Side-chain substitutions in a nanobody against a bacterial nucleotide-binding protein

The target was a bacterial nucleotide-binding protein, or possibly one domain of it. The site spanned its N-terminus, a helix rich in basic residues and its C-terminal stretch. All structures and binding effects described here were computed, and none was measured in a laboratory.

Target sequence: MITSVDTNIILDLLIPGEPFSESSKVLLDRHLAKGKLIICEVVFAELAAGFPTEEELGCFLADTGMKVVSSNDRALFLAGSRWAEYSRRSARSRLLCGKCGHAFEVSCPECGTILGKRLHVLADFLIGAHALVQADCLLSRDLGLYRTYFADLKVVNSI

Starting nanobody (VHH): DVQLVESGGGLVQPGGSLRLSCAASGDISSFDAMGWYRQAPGKQRELVATIARKGSTHYADSVKGRFTISRDNAKNTVYLQMNSLRPEDTAVYYCNAERTDDSGDETEYWGQGTLVTVSS

Predicted structure:
Amino acid sequence: MITSVDTNIILDLLIPGEPFSESSKVLLDRHLAKGKLIICEVVFAELAAGFPTEEELGCFLADTGMKVVSSNDRALFLAGSRWAEYSRRSARSRLLCGKCGHAFEVSCPECGTILGKRLHVLADFLIGAHALVQADCLLSRDLGLYRTYFADLKVVNSI
Amino acid sequence: DVQLVESGGGLVQPGGSLRLSCAASGDISSFDAMGWYRQAPGKQRELVATIARKGSTHYADSVKGRFTISRDNAKNTVYLQMNSLRPEDTAVYYCNAERTDDSGDETEYWGQGTLVTVSS
Repeated sequence: MITSVDTNIILDLLIPGEPFSESSKVLLDRHLAKGKLIICEVVFAELAAGFPTEEELGCFLADTGMKVVSSNDRALFLAGSRWAEYSRRSARSRLLCGKCGHAFEVSCPECGTILGKRLHVLADFLIGAHALVQADCLLSRDLGLYRTYFADLKVVNSI
Repeated sequence: DVQLVESGGGLVQPGGSLRLSCAASGDISSFDAMGWYRQAPGKQRELVATIARKGSTHYADSVKGRFTISRDNAKNTVYLQMNSLRPEDTAVYYCNAERTDDSGDETEYWGQGTLVTVSS
């Protein structure tokens, strides 16, 4: 069984005092025992923001048994296709909750400008498409976007 | 309600072969993965092989090249072909199935086990 891991599961292990750290650890250990843990390049880049060197990130991934598997062309095309569907359905200024998928509007409290959101969501589409094409499931605490635009993806939740 | 029933265990000489079967009471195409685990006396249960709904397989290093997992969706059955058996393969073999619901919660189902003994 090949299991892709979302950034939020990994951050649960890294952030001191995180309430989901034990459940995320149990989930990772269980899935590693069943096969392989992989991450895509987007997750790698998000993790890199929290590590002082590439070597330290590489050691962490080796110690936890996670391998980087780059997105192939089919995964990348699927990501773009699902993201285009999202863009057509959503108002340009509407946001999606990453946990439950609820759409809502946010405005700047200073000037009232309705905030755009498209750039914030593309990473999730890349992660979801990589998992759907190149893995059997995705471990994530946030189901919302995946329920709407990746209903064919099995998402395993730590909570 | 899912029931898993293993069969095909028994006594075999080293170098021999056995085929284990796991019959499910429900549609096996609905599971995310099915697999075989084993537990030798005094040891923890360990993974032997898995087959995902999409057909990808995974094997423990100790059995790779000797064991083959397969399934027949029409018969709701998963198989473990065990070749070149060794005394260290002696264990109770358990069938396992997993399903993830819409909330992301995993449920596991286990068979009762079938004993495999490899001894001269």

Residues are numbered sequentially along each chain, without an antibody numbering scheme.

The first trial was Thr50Asp in the binder's CDR2, where the threonine hydrogen-bonded to the backbone of target Met1. According to the structural model, the substitution decreased binding. No reliable pose emerged, so there were no new contacts to explain it, though an added negative charge may have been hard to accommodate in these surroundings. The starting design was kept.

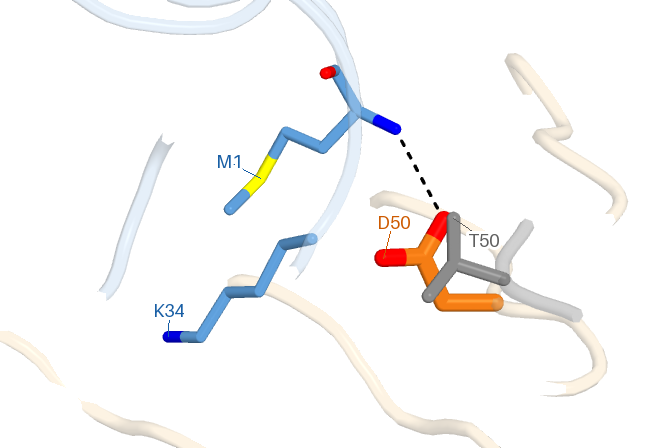
Thr50Asp beside target Met1 and Lys34, with the old side chain in gray, the new one in orange and target residues in blue. Throughout, dashed lines are the polar contacts of just the one model drawn; the text counts only contacts that most of the models share.

Next came Gly104Lys in CDR3, at a glycine whose backbone hydrogen-bonded to that of target Asn157. This was predicted to weaken binding and was dropped. The model could not place the variant with confidence, perhaps because a long side chain interfered with the close approach of the backbones.

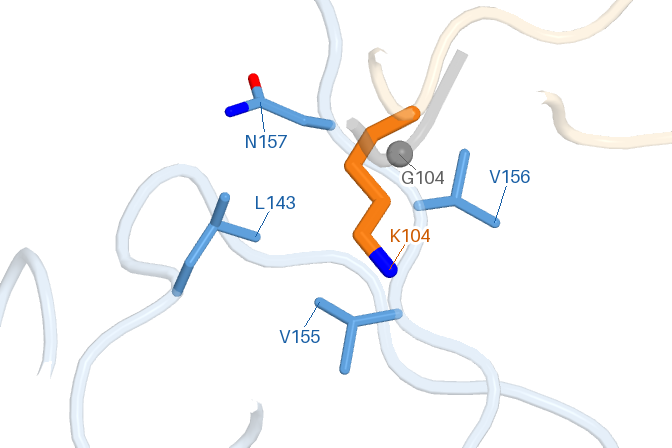
Gly104Lys with target Leu143, Val155, Val156 and Asn157.

Asp102Ser changed a CDR3 residue that used its backbone to hydrogen-bond with target Arg147. The prediction showed essentially no change from the starting design, which stayed in place. Serine made the same bond, suggesting that the aspartate side chain contributed little.

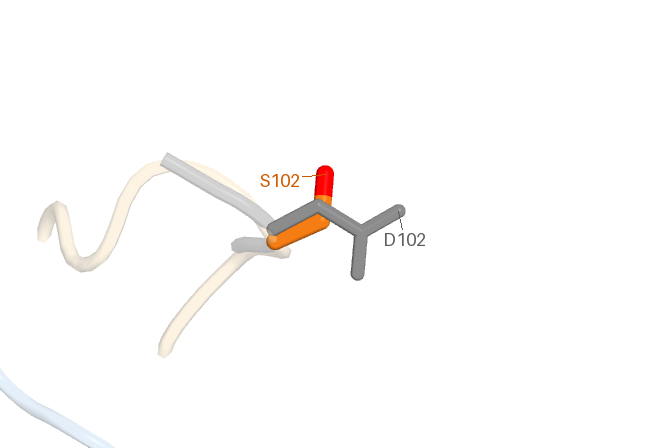
Asp102Ser, with no target residue close enough to be drawn.

The fourth trial combined Glu98Thr and Thr100Ile in CDR3. Glu98 had rested against target Lys34 in a salt bridge, and Thr100 had touched target Val156. The computed verdict was an improved binder, and this became the best design so far.

Thr98 hydrogen-bonded to Lys34, while Ile100 packed against target Cys137, Lys154 and Val156 and made a backbone hydrogen bond to Lys154. Elsewhere, binder Ala33, Glu106 and Glu108 gained packing against target Met1, His31 and Lys34, respectively. Isoleucine plausibly suited this largely nonpolar patch better than threonine, but neither substitution was tried alone, so the credit belongs to the pair.

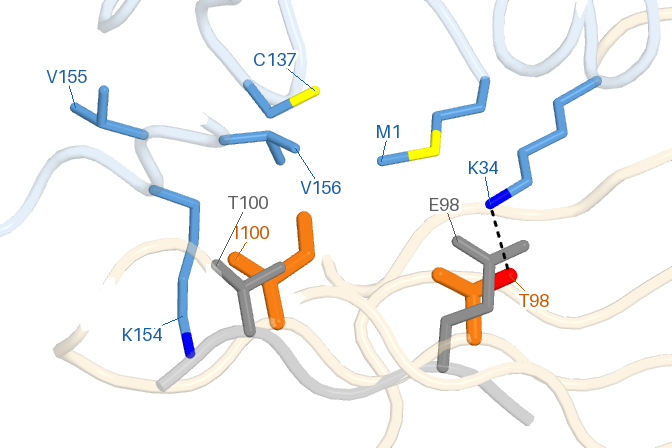
Glu98Thr and Thr100Ile with target Met1, Lys34, Cys137, Lys154, Val155 and Val156.

Lys54Ile and His58Asn were then tried together in CDR2. Lys54 had hydrogen-bonded to the backbone of target Leu132, and His58 had lain against target Gly35 and Lys36. Relative to the best design so far, the predicted interaction was much weaker, and both were discarded. There was no dependable pose to inspect. Isoleucine has no side-chain hydrogen-bond donor and asparagine offers less surface than a histidine ring, so either could have been responsible.

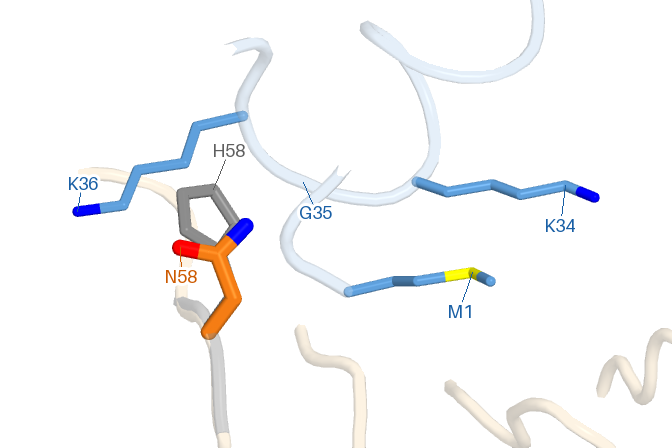
His58Asn laid onto the earlier design's pose, with target Met1, Lys34, Gly35 and Lys36.

The sixth trial paired Ser103Gly with Glu108Lys in CDR3. The backbone of Ser103 had hydrogen-bonded to target Asn157, and Glu108 had packed against target Lys34 and formed a salt bridge with it. According to the model, binding decreased sharply, so neither was kept. The placement of the binder became uncertain. The charge reversal probably turned attraction to Lys34 into repulsion, and glycine may have loosened the loop, but the effects could not be separated.

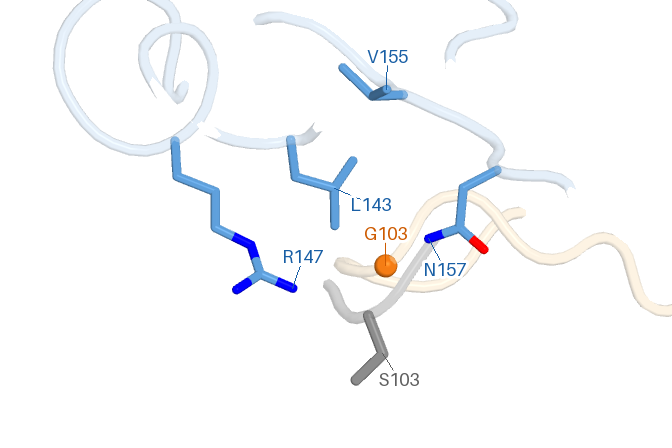
Ser103Gly laid onto the earlier design's pose, with target Leu143, Arg147, Val155 and Asn157.

Asp105Thr altered a CDR3 residue that had no consistent contact with the target. It strengthened predicted binding and was carried forward. The threonine made no lasting contact either, while binder Lys54 gained a hydrogen bond to the backbone of target Ala135 and binder Ile100 lost touch with target Cys137. These contacts did not clearly explain the gain, which may have come from a change in the loop's preferred shape.

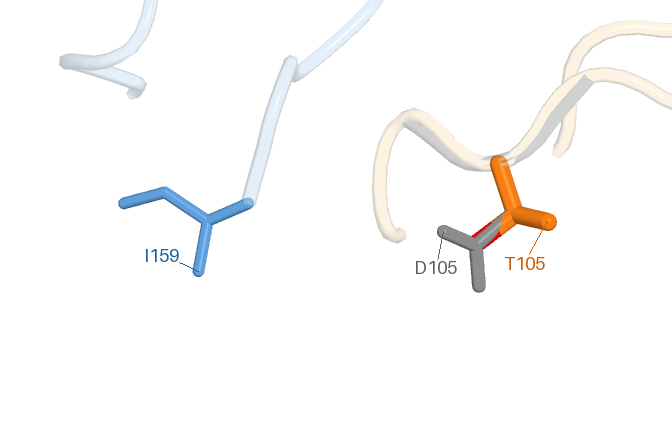
Asp105Thr near target Ile159.

Ile100Leu revisited the CDR3 residue that packed against target Lys154 and Val156 and bonded to Lys154 through its backbone. The prediction was a large regression from the best design so far, and isoleucine stayed. No convincing pose was found. These side chains are isomers, so shape was the likely issue: isoleucine, like the original threonine, branches at the beta carbon, which favors an extended backbone, whereas leucine branches farther out.

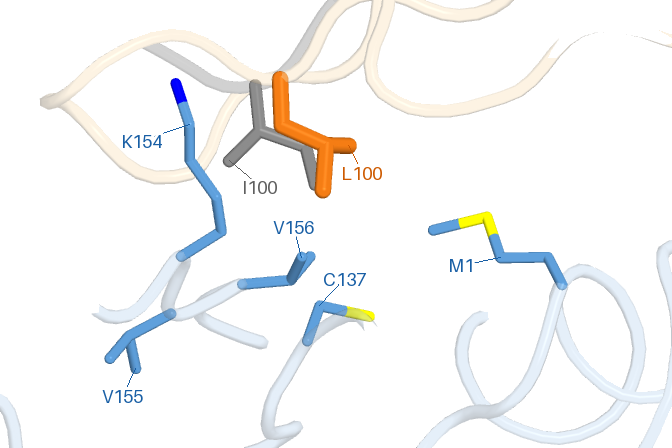
Ile100Leu with target Met1, Cys137, Lys154, Val155 and Val156.

The ninth trial was Glu106Trp in CDR3. The glutamate formed salt bridges with target Arg30 and Lys34, and both touched and hydrogen-bonded to target His31. The computed verdict was a badly impaired binder, which was set aside. The model settled on no clear pose. A bulky neutral ring presumably could not replace a carboxylate against this basic helix.

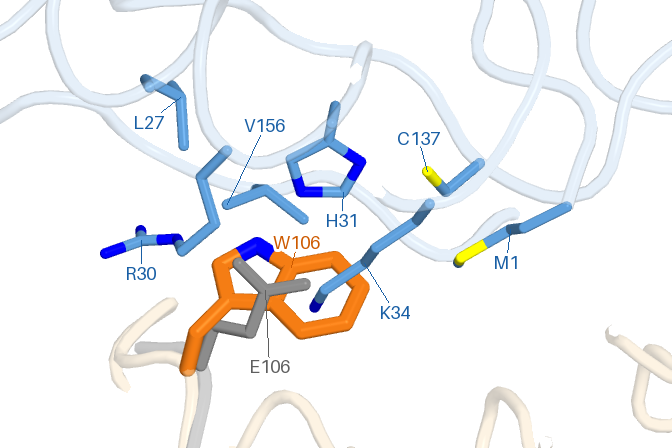
Glu106Trp laid onto the earlier design's pose, with target residues including Arg30, His31 and Lys34.

Glu106Ser put a small polar residue in place of the same glutamate, facing target Arg30, His31 and Lys34. Compared with the best design so far, it made the predicted interaction much weaker, and the glutamate was retained. Again the pose was unreliable. Since large and small neutral replacements both fared badly, the loss of charge was a likelier explanation than bulk alone.

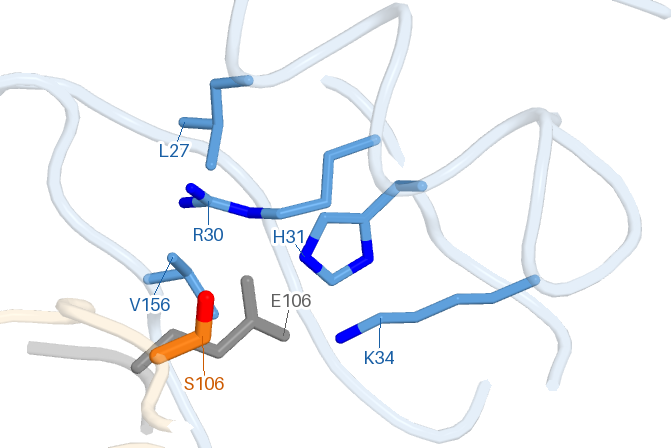
Glu106Ser laid onto the earlier design's pose, with target Leu27, Arg30, His31, Lys34 and Val156.

Ala52Met lengthened a CDR2 side chain that rested against target Asp136. According to the structural model, it increased binding, giving a new best design so far. Met52 kept that contact and also reached target Met1, so its flexible nonpolar chain probably filled space that alanine had left empty. Binder Ser103 regained its backbone bond to target Asn157. Meanwhile, binder Ala33 lost contact with Met1, and binder Lys54 lost its bonds to the backbones of target Leu132 and Ala135, which suggests these were dispensable.

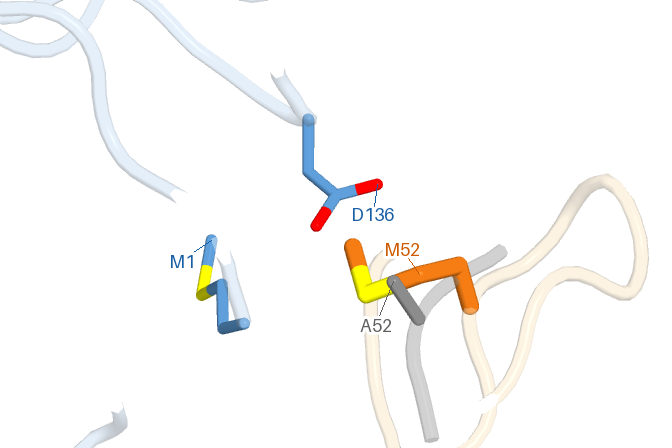
Ala52Met with target Met1 and Asp136.

Arg53Tyr replaced a CDR2 arginine that sat close to a like charge, target Lys154. It was predicted to weaken binding greatly and was not kept. The binder shifted, with Tyr53 hydrogen-bonding to the backbone of target Glu85 and lying against target Arg89 and Tyr149. Binder Ile100 lost both its packing and its backbone bond with Lys154. Any relief from repulsion was apparently outweighed by the disruption of the established interface.

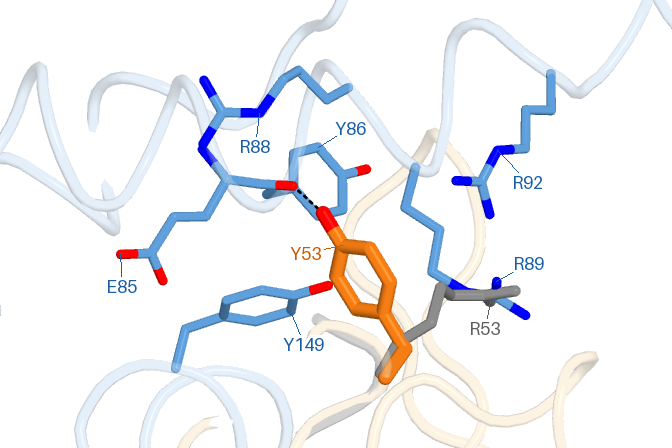
Arg53Tyr with the old binder laid onto the new pose, among target residues including Glu85, Arg89 and Tyr149.

Gly104Phe returned to the CDR3 glycine, which by then made backbone-to-backbone hydrogen bonds with target Asn157 and Ser158. The prediction was a regression from the best design so far, so glycine remained.

The ring packed against target Leu143, Arg147, Val155 and Val156, the Asn157 bond survived, and binder Glu106 regained a salt bridge with target Lys34. However, the Ser158 bond disappeared, as did hydrogen bonds from binder Ser56, Ile100 and Ser103 to target Asp136, Lys154 and Asn157, respectively. Together with the lysine result, this suggested that a large side chain here disturbs the fit of the loop's backbone.

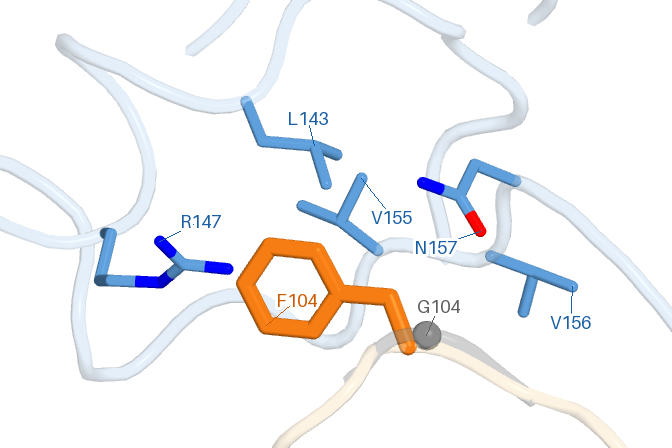
Gly104Phe with target Leu143, Arg147, Val155, Val156 and Asn157.

Met52Lys changed the CDR2 methionine that lay against target Met1 and Asp136. The computed verdict was a severely impaired binder, and methionine was kept. No trustworthy pose resulted. Although lysine might have paired with Asp136, both alanine and methionine had been accommodated here, so the position probably needed a nonpolar side chain.

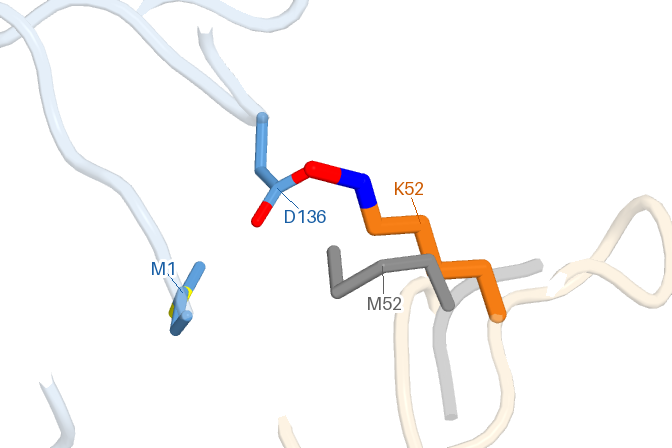
Met52Lys with target Met1 and Asp136.

Thr50Asp was then tried on the best design so far, in which the CDR2 threonine still hydrogen-bonded to the backbone of target Met1. Relative to that design, the predicted interaction was stronger, and the substitution was adopted. Asp50 also bonded to the Met1 backbone, so the contacts did not explain why the result differed from the first trial. The intervening removal of acidic Glu98 or the added packing of Met52 may have made a carboxylate easier to accommodate, but neither idea was tested separately.

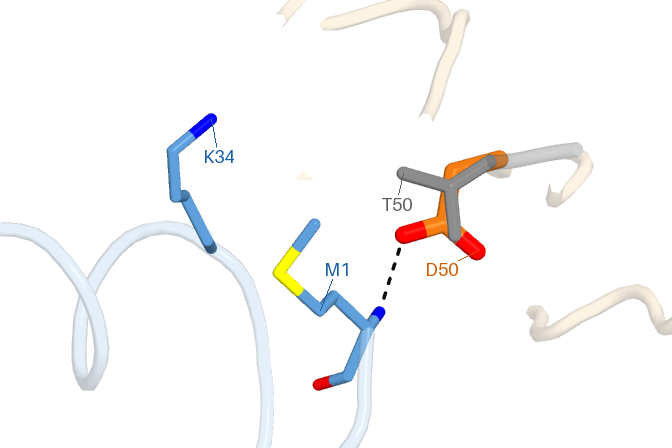
Thr50Asp with target Met1 and Lys34.

That variant was the best overall, carrying Thr50Asp, Ala52Met, Glu98Thr, Thr100Ile and Asp105Thr. It was predicted to bind far better than the starting nanobody, with a confidently modelled interface.

Final sequence: DVQLVESGGGLVQPGGSLRLSCAASGDISSFDAMGWYRQAPGKQRELVADIMRKGSTHYADSVKGRFTISRDNAKNTVYLQMNSLRPEDTAVYYCNATRIDDSGTETEYWGQGTLVTVSS

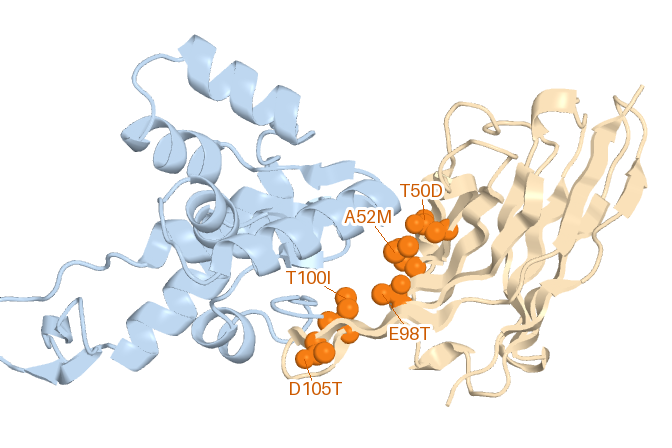
The whole final complex, with the target in pale blue, the binder in pale orange and the side chains that differ from the start as orange spheres.

For this target, the predictions favored a CDR3 fitted closely to the C-terminal stretch. That meant beta-branched, nonpolar Ile100 against target Lys154 and Val156, with the backbones of binder Ser103, Gly104 and Glu106 bonding along target Asn157 and Ser158. Threonine was preferred to aspartate at binder position 105 and ended up hydrogen-bonded to Ser158, while position 102 accepted aspartate or serine. The target's basic helix, around Arg30, His31 and Lys34, was best met by acidic Glu106 and Glu108 alongside polar Thr98. In CDR2, the model favored nonpolar Met52 against target Met1 and Asp136, with Asp50 at the Met1 backbone only once the other substitutions were present.

The predictions argued against neutral replacements for binder Glu106, leucine at 100, large side chains at 104, lysine at 52 and tyrosine at 53. The pairs Lys54Ile with His58Asn and Ser103Gly with Glu108Lys were also disfavored, although the blame within each remained unresolved.